# Minibinder variants against a Xanthomonas oxidoreductase

The target is an SDR family NAD(P)-dependent oxidoreductase from Xanthomonas.

Target sequence: MSGMLAPEVLVLGGSGTVGQGVVQALLEAGSPVLAVARDRARLTALRDRHRDEPALDVLCGSVGTDAAAAALVAEIAQRPRPLAAVVAALGSPLRPGRLLER

Starting binder: SRERKLPLIFIYDPTDDDEENERLDRKAKRRVRSLRKKGYTAEIERKGGVIYIYVKNFELSSLVNLPF

Predicted starting complex, target first:
């Protein structure tokens, strides 16, 4: 990553089967990532798998209710990086999926 | 900085089960229809077996109203 505050990609469901592949592919492409999921333990595991990747950050949240979605929006708005895109990887199958195309 | 329009991408990763893939395809088509009813420009792409729905003109605050 360069030293500038590059935009980050928001990945909803980032700790799920498809979401993990999305996160991996984006980091390999040099994009900062904000991975959002409901399960704090799975997010911690994701963070630990990528502990050498300063471009990955995690945030516990959901879009399951209006209140949760509003809180998530507010938290993201406080971040210094603008968003480049949002990826929704919610409800993915359990089988391994393909990596996201760049 | 007021509500930038940004891309939103939904991803559906099909399996080797034809019945499950038909269910995923119906789910993806339903999603596109719902997005268009809400006024979004939504396009579907099938590439490498994966279904992508690209939504233009998305704003982050719309997460509150977007069905998931």
């Amino acid at each position: 990553m360069s030293g500038m505050l590059a935009p980050e990609v928001l990945v909803l469901g980032g700790s799920g089967t498809v979401g993990q592949g999305v996160v991996q592919a984006l980091l390999e492409a040099g994009s900062p990532v904000l991975a959002v999921a409901r399960d704090r333990a799975r997010l911690t595991a994701l963070r630990d798998r990528h502990r050498d990747e300063p471009a990955l950050d995690v945030l516990c949240g959901s879009v399951g209710t209006d209140a949760a979605a509003a809180a998530l929006v507010a938290e993201i708005a406080q971040r210094p990086r603008p968003l480049a895109a949002v990826v929704a990887a919610l409800g993915s199958p359990l089988r391994p999926g393909r990596l996201l195309e760049r | 900085s007021r509500e930038r329009k940004l891309p939103l991408i939904f991803i559906y990763d099909p399996t080797d089960d034809d019945e499950e893939n038909e269910r995923l395809d119906r789910k993806a088509k339903r999603r596109v229809r719902s997005l268009r009813k809400k006024g979004y420009t939504a396009e579907i792409e099938r590439k490498g077996g994966v279904i992508y729905i690209y939504v233009k003109n998305f704003e982050l605050s719309s997460l509150v109203n977007l069905p998931f």

All structures and outcomes here come from a prediction model rather than measurement, and real binding may differ.

## The edge strand and second helix

The first variant has proline in place of Ile9, glutamate in place of Asp13 and lysine in place of Leu63. In the starting binder, the current lead, Ile9's backbone hydrogen-bonds to target Val86 and Ala88, Asp13 meets target Val18, and Leu63 rests against target Val63 and Val73. The variant is far less likely to bind, by the model, which cannot place it reliably. Proline lacks the amide hydrogen for strand pairing, and lysine brings charge to a nonpolar patch; either could be responsible.

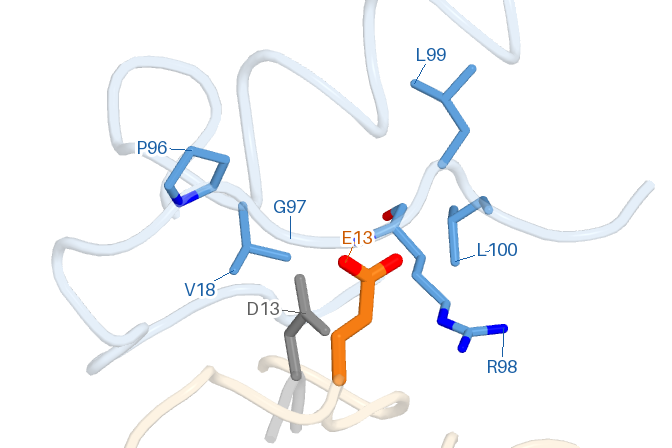
Glutamate in place of Asp13, overlaid on the earlier pose with target Val18 and Pro96 to Leu100; old side chains are gray, new ones orange and target residues blue. These views use one predicted model apiece and draw its polar contacts as dashes; the discussion ignores those that don't recur across predictions.

Next come phenylalanine in place of Arg4, glutamine in place of Leu63 and valine in place of Phe68. Arg4 hydrogen-bonds to the target's Leu83 backbone, and Phe68 covers target Leu12, Val63, Ala88 and Leu90. This ranks far worse. The binder shifts, positions 4 and 63 disengage, and Val68 only grazes Leu90. A new backbone bond from binder Ile11 to Leu90 apparently cannot offset the lost nonpolar coverage.

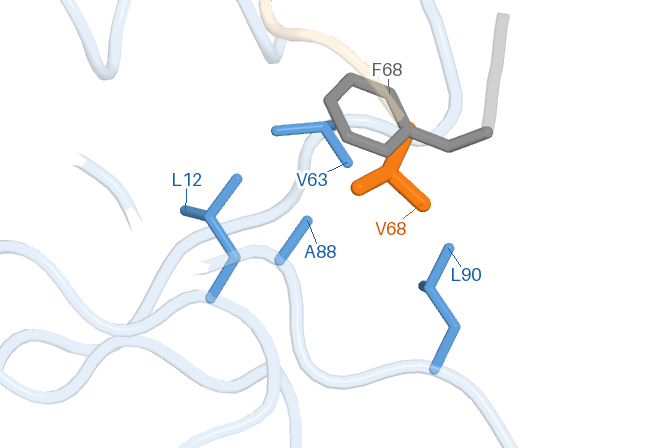
Valine in place of Phe68, with target Leu12, Val63, Ala88 and Leu90.

Histidine in place of Asp17 is paired with alanine in place of Ser61. The old residues brush target Arg95 and Val73, respectively. The ranking is about the same, so the lead stands. Both contacts stay faint, suggesting peripheral positions.

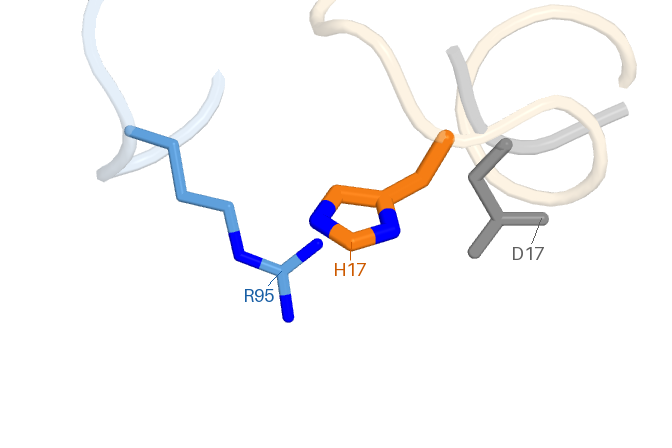
Histidine in place of Asp17, with target Arg95.

Serine in place of Asp13, alanine in place of Leu63 and leucine in place of Phe68 shrink side chains that meet the target at Val18, Val73 and Leu12, among others. Together they are predicted to impair binding. The binder moves, Ser13 and Ala63 make only glancing contact, and Leu68 keeps just target Val63 and Leu90. The smaller groups probably underfill the surface.

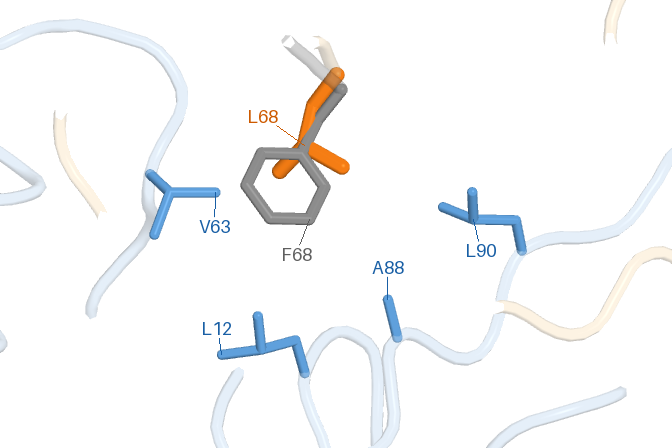
Leucine in place of Phe68, with target Leu12, Val63, Ala88 and Leu90.

## The loops and their neighbors

Tryptophan in place of Gly48 and glutamine in place of Gly49 alter a binder loop with no lasting hold on the target. The model sees little difference, and neither is kept. The new side chains find no stable partner, so their bulk seems to go unused.

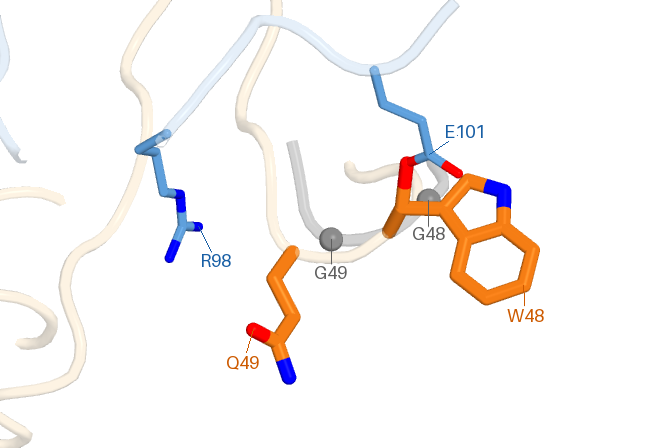
Tryptophan in place of Gly48 and glutamine in place of Gly49, with target Arg98 and Glu101.

Another variant carries isoleucine in place of Leu6, which lies against target Leu83 and Ala85, with tyrosine in place of Leu63 and leucine in place of Phe68, both neighbors of target Val63. It ranks worse. In an altered pose, Ile6 adds target Ala84, Tyr63 trades Val73 for Leu12, and Leu68 comes away. Disruption around positions 63 and 68 may outweigh anything Ile6 contributes.

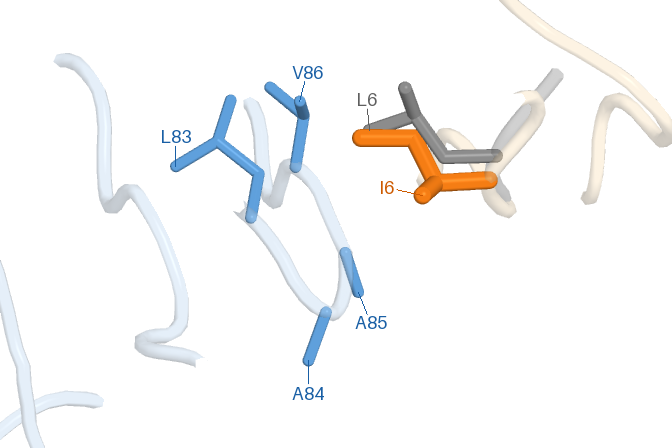
Isoleucine in place of Leu6, with target Leu83 to Val86.

Asparagine in place of Leu6 and glycine in place of Pro7 change the loop entering the binder's first strand. Both old residues touch target Ala85; Leu6 also meets Leu83, and Pro7 has a backbone bond to Val86. The pair is expected to hurt greatly. Gly7 keeps that bond, but the binder slides, Asn6 only skims Ala84, and Arg4 loses its hydrogen bond. A more polar, flexible loop probably seats poorly here.

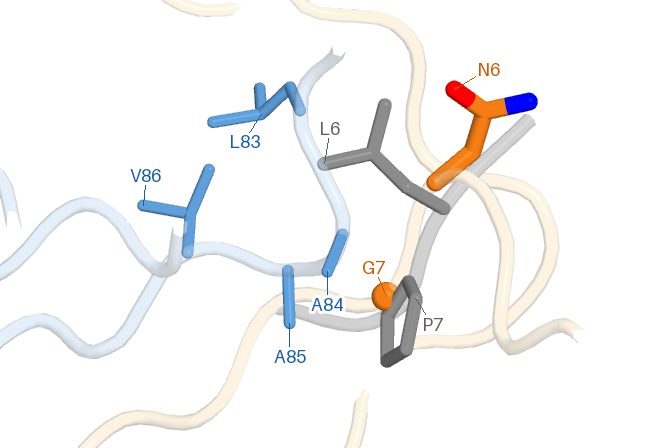
Asparagine in place of Leu6 and glycine in place of Pro7, with target Leu83 to Val86.

Now the binder takes leucine in place of Pro14, asparagine in place of Gly49 and proline in place of Val64. Only Val64, in the second helix, has firm target contacts: Asp66, Ala69 and Ala70. The variant is more likely to bind, by the model, and becomes the current lead with all three edits. The pose adjusts, but Pro64 has the same partners and the other two stay unengaged. Contacts do not explain the gain; proline might favor a useful backbone shape.

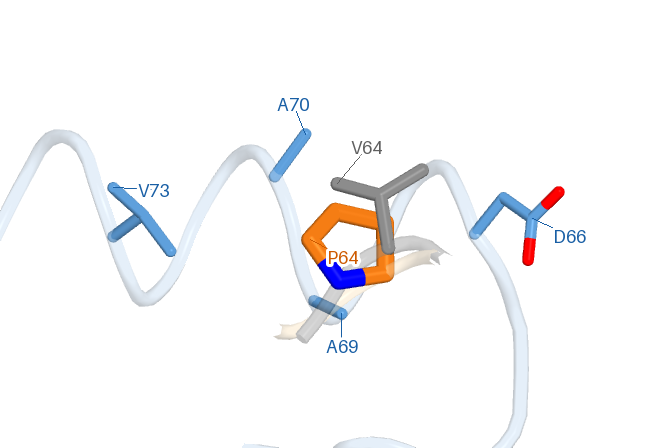
Proline in place of Val64, with target Asp66, Ala69, Ala70 and Val73.

## Strand pairing and the nonpolar surface beside it

Leucine in place of Pro7, phenylalanine in place of Leu8 and glycine in place of Tyr12 come together. Pro7 contacts target Ala85 and Val86, Leu8 leans on Val86, and Tyr12 on Leu90. The result ranks far worse. Phe8 takes over Ile9's backbone bonds to Val86 and Ala88, and Gly12 loses contact. The strand has slipped by one residue, which likely mismatches its side chains with the target.

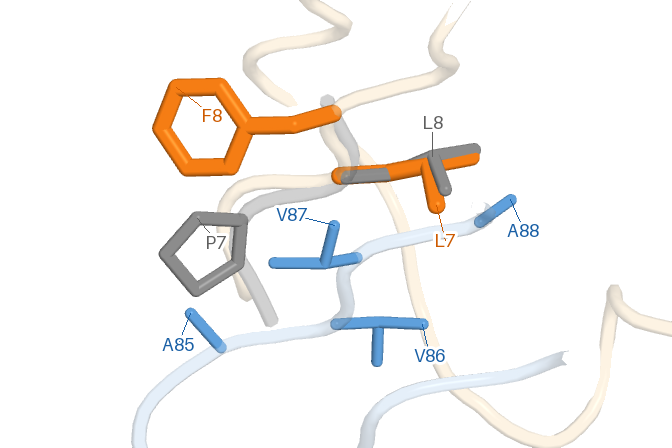
Leucine in place of Pro7 and phenylalanine in place of Leu8, with the old binder overlaid on the new pose beside target Ala85 to Ala88.

The following edits are tyrosine in place of Phe10, methionine in place of Ile11 and leucine in place of Phe68. In the current lead, Phe10 lies on target Ala88 and Leu90, Ile11's side chain on Val18 and Val87, and Phe68 on Leu12, Val63 and Leu90. Predicted binding is impaired. Tyr10 keeps its partners, Met11 exchanges Val18 for Val22, and Leu68 retains only Val63. Backbone pairing at position 11 survives, pointing to side-chain fit.

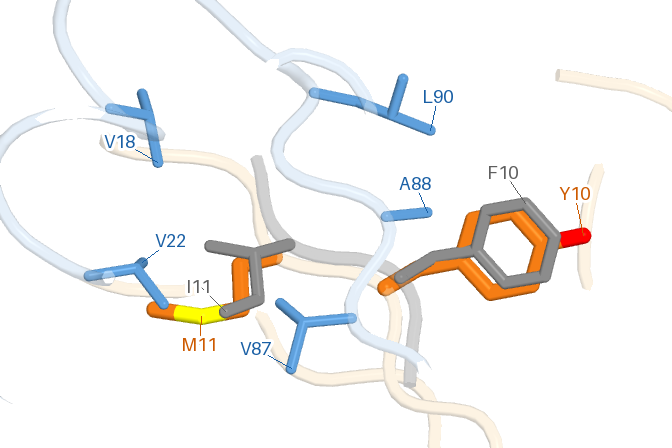
Tyrosine in place of Phe10 and methionine in place of Ile11, with target Val18, Val22, Val87, Ala88 and Leu90.

Lysine in place of Arg31 accompanies arginine in place of Leu60. Arg31 just reaches target Leu90, while Leu60 nestles among target Val73, Ile76 and Leu83. By the model, binding is much less likely. Lys31 loses contact, and Arg60 gives up the packing for a hydrogen bond to Leu83's backbone. As the binder moves, Phe58, Leu63 and Pro64 also lose contacts. Charge at this greasy site is the likelier cause.

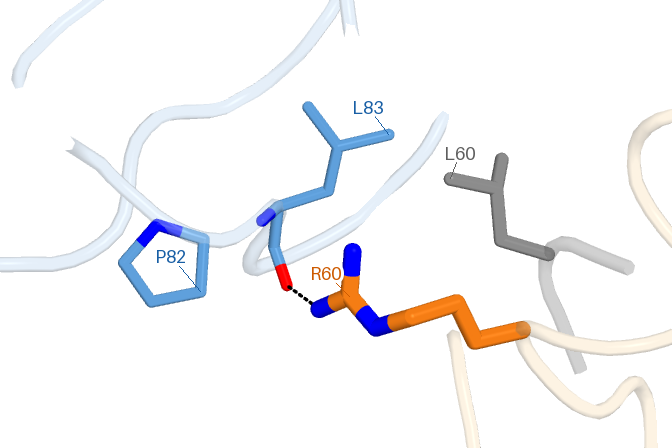
Arginine in place of Leu60, with the old binder overlaid on the new pose beside target Pro82 and Leu83.

Glutamate in place of Arg4 and tyrosine in place of Pro7 replace residues that hold the target's Leu83 backbone and its Ala85 and Val86, respectively. This is expected to hurt. Tyr7 keeps the Val86 bond but leaves Ala85, and Glu4 detaches. Glutamate cannot donate a side-chain hydrogen bond as arginine does, which may explain the decline.

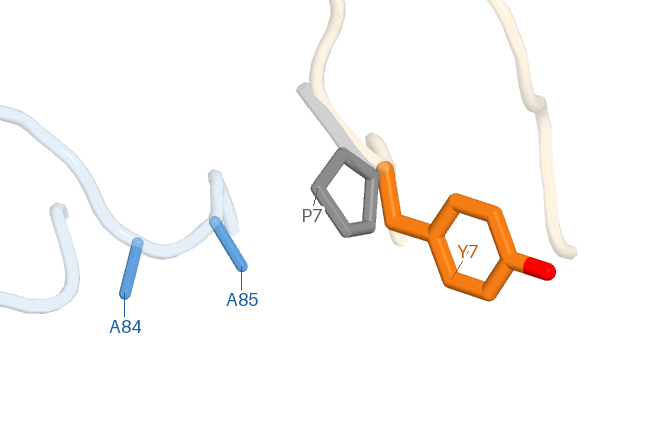
Tyrosine in place of Pro7, with target Ala84 and Ala85.

With leucine in place of Ile9 and tryptophan in place of Tyr12, the edits fall on the backbone link to target Val86 and Ala88 and a side-chain contact with Leu90. The variant ranks level with the current lead, which stays. Leu9 preserves the pairing, while Trp12 leaves Leu90, so that contact looks dispensable.

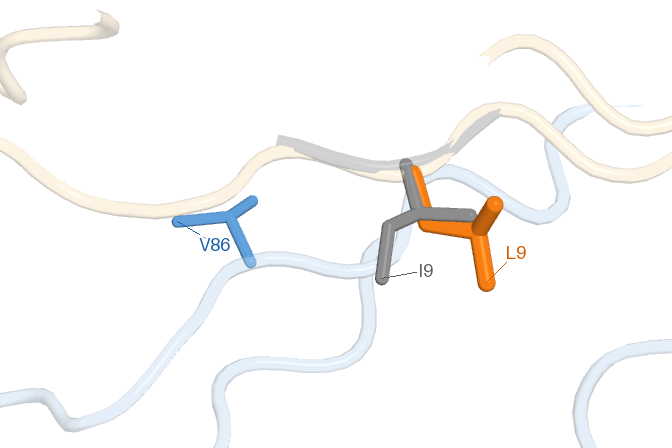
Leucine in place of Ile9, with target Val86.

## Both ends of the binder and its helices

This variant has tryptophan in place of Leu6, tryptophan in place of Thr15 and leucine in place of Phe68. Leu6 touches target Leu83, Thr15 has no stable partner in the current lead, and Phe68 spans target Leu12, Val63 and Leu90. The model predicts severely impaired binding. Trp6 adds a hydrogen bond to Leu83, Trp15 reaches Pro93, and Leu68 loses Leu12. That loss may matter, but the contacts hardly explain so large a drop.

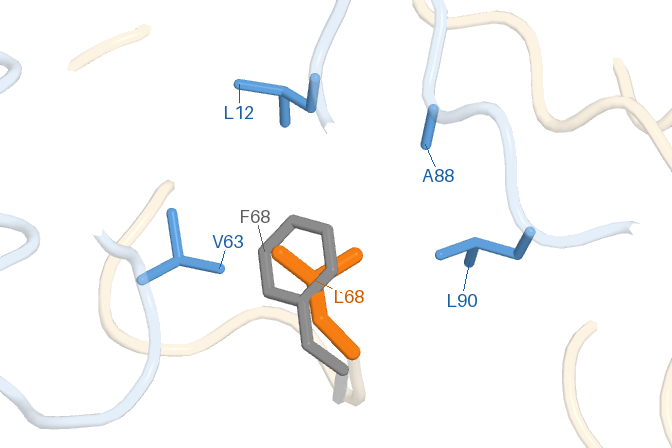
Leucine in place of Phe68, with target Leu12, Val63, Ala88 and Leu90.

Leucine in place of Pro7, at target Ala85 and Val86, returns with methionine in place of Leu24, which grazes target Ser92. Predicted binding is essentially unchanged, and the lead remains. Met24 stays marginal, and Leu7 leaves Ala85 but keeps its backbone bond. Proline thus seems optional, and the earlier strand slip probably needed the edits at 8 or 12.

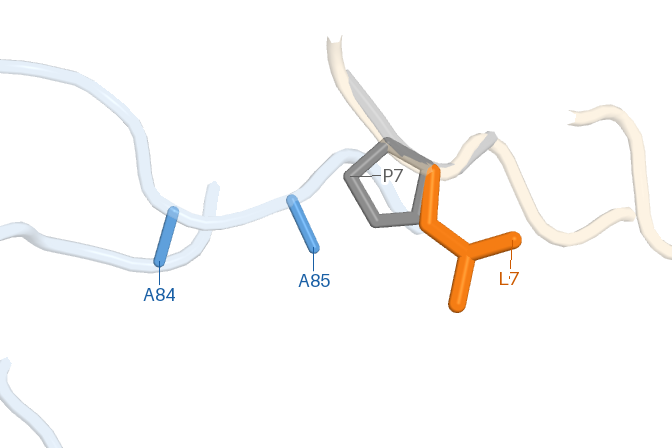
Leucine in place of Pro7, with target Ala84 and Ala85.

Tyrosine in place of Pro64 joins leucine in place of Phe68. Pro64 sits on target Asp66, Ala69 and Ala70, and Phe68 on Leu12, Val63 and Leu90. The combination ranks worse. Tyr64 keeps only Asp66, and Leu68 only Val63. Tyrosine may be too large to lie close to the alanines, and leucine too small to span its patch.

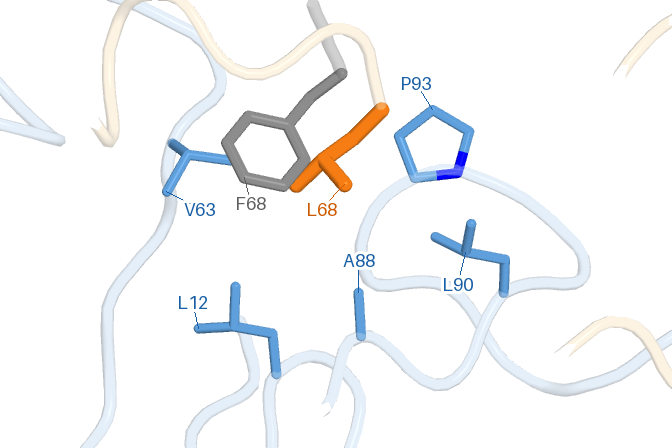
Leucine in place of Phe68, with target Leu12, Val63, Ala88, Leu90 and Pro93.

Tyrosine now goes in place of Ile9, Leu60 and Pro64. These respectively pair with the target's strand, fill its Val73, Ile76 and Leu83 site, and rest on its helix around Ala69. A large loss in binding is predicted. Tyr9 adds target Val87 and Tyr60 adds Val86, but binder Phe58 loses Val86 and Tyr64 misses Ala70. The rings may crowd the interface despite their added contacts.

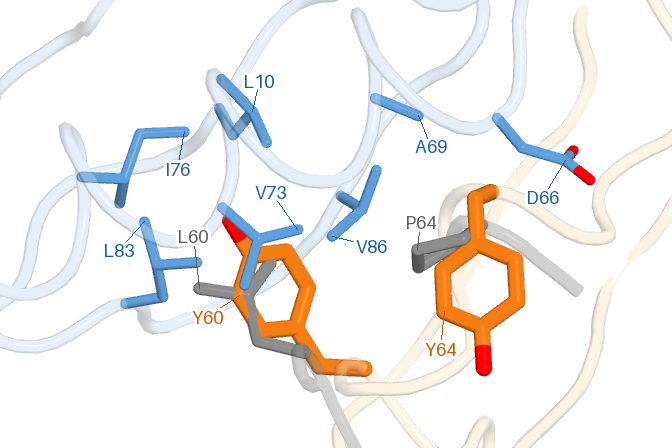
Tyrosine in place of Leu60 and Pro64, with target Leu10, Asp66, Ala69, Val73, Ile76, Leu83 and Val86.

In the binder's first helix, glutamine in place of Arg23 comes with arginine in place of Leu24. Arg23 has no firm partner, and Leu24 brushes target Ser92. The edits are expected neither to help nor to hurt, and are set aside. Gln23 skims target Leu94 and Arg24 loses contact, consistent with a tolerant fringe.

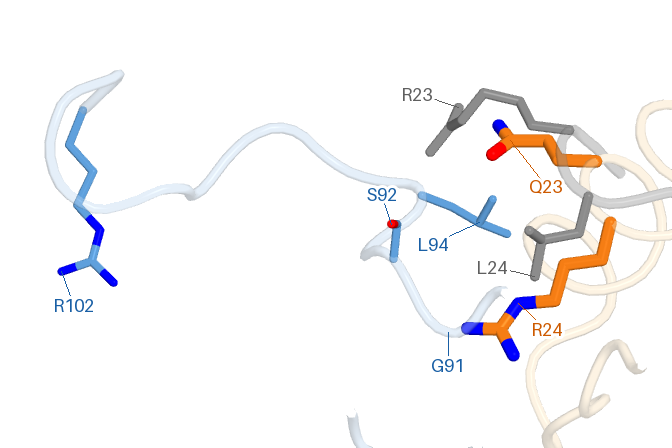
Glutamine in place of Arg23 and arginine in place of Leu24, with target Gly91, Ser92, Leu94 and Arg102.

Isoleucine goes in place of both Leu6, which meets target Leu83, and Leu24, lightly against target Ser92. This is predicted to improve binding, and both edits are kept. Ile6 extends across Leu83, Ala84 and Ala85, while Ile24 has no lasting contact. Isoleucine's branching plausibly suits this loop, a benefit perhaps masked earlier by the edits at 63 and 68, though no variant isolates it.

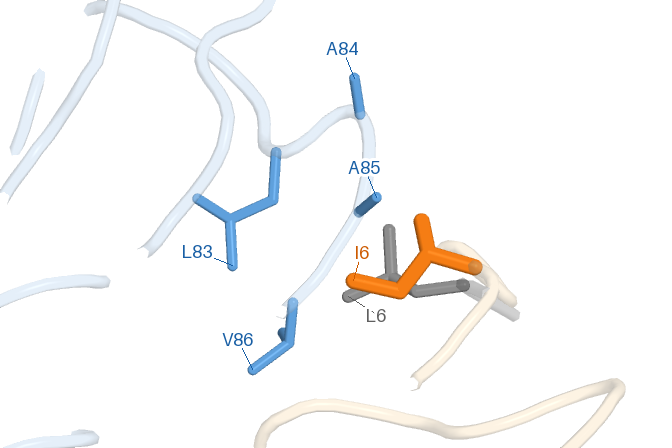
Isoleucine in place of Leu6, with target Leu83 to Val86.

## What the target asks of a binder

That variant is the best overall. It ranks better than the start, has a confidently modelled interface, and carries Ile6, Leu14, Ile24, Asn49 and Pro64.

Final binder: SRERKIPLIFIYDLTDDDEENERIDRKAKRRVRSLRKKGYTAEIERKGNVIYIYVKNFELSSLPNLPF

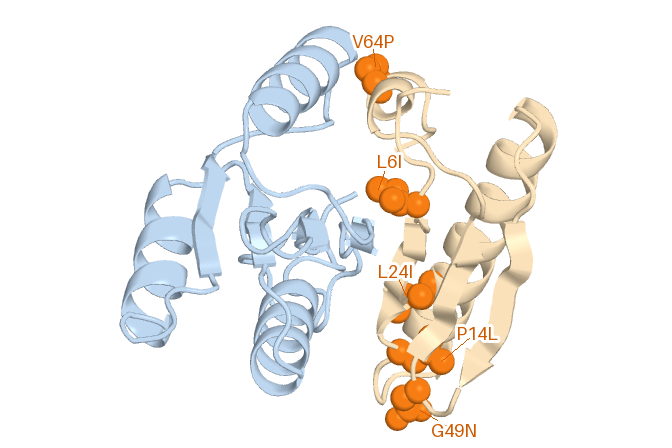
The final complex, with the target pale blue, the binder pale orange and side chains that differ from the start as orange spheres.

The predictions favor a binder strand that pairs with target Val86 and Ala88 through the backbones of positions 7, 9 and 11. Nonpolar Leu8, Phe10, Ile11 and Phe58 cover that target strand, and Ile11 and Asp13 reach target Val18. Ahead of the strand, the model favors a hydrogen-bond donor such as Arg4 for the target's Leu83 backbone and a medium aliphatic side chain such as Ile6.

Alongside, it favors leucines at binder positions 60 and 63 for the nonpolar surface around target Val73, a compact residue at 64 against Ala69 and Ala70, and phenylalanine at 68 across target Leu12, Val63 and Leu90. Every variant replacing Leu60, Leu63 or Phe68 ranks worse, though always with other edits present. Binder positions 17, 23, 24, 48, 49 and 61 appear tolerant.

The predictions argue against proline within the paired strand at position 9, a slipped strand register, charged or polar groups at 6, 60 or 63, bulky rings at 6, 60, 63 or 64, and a smaller side chain at 68.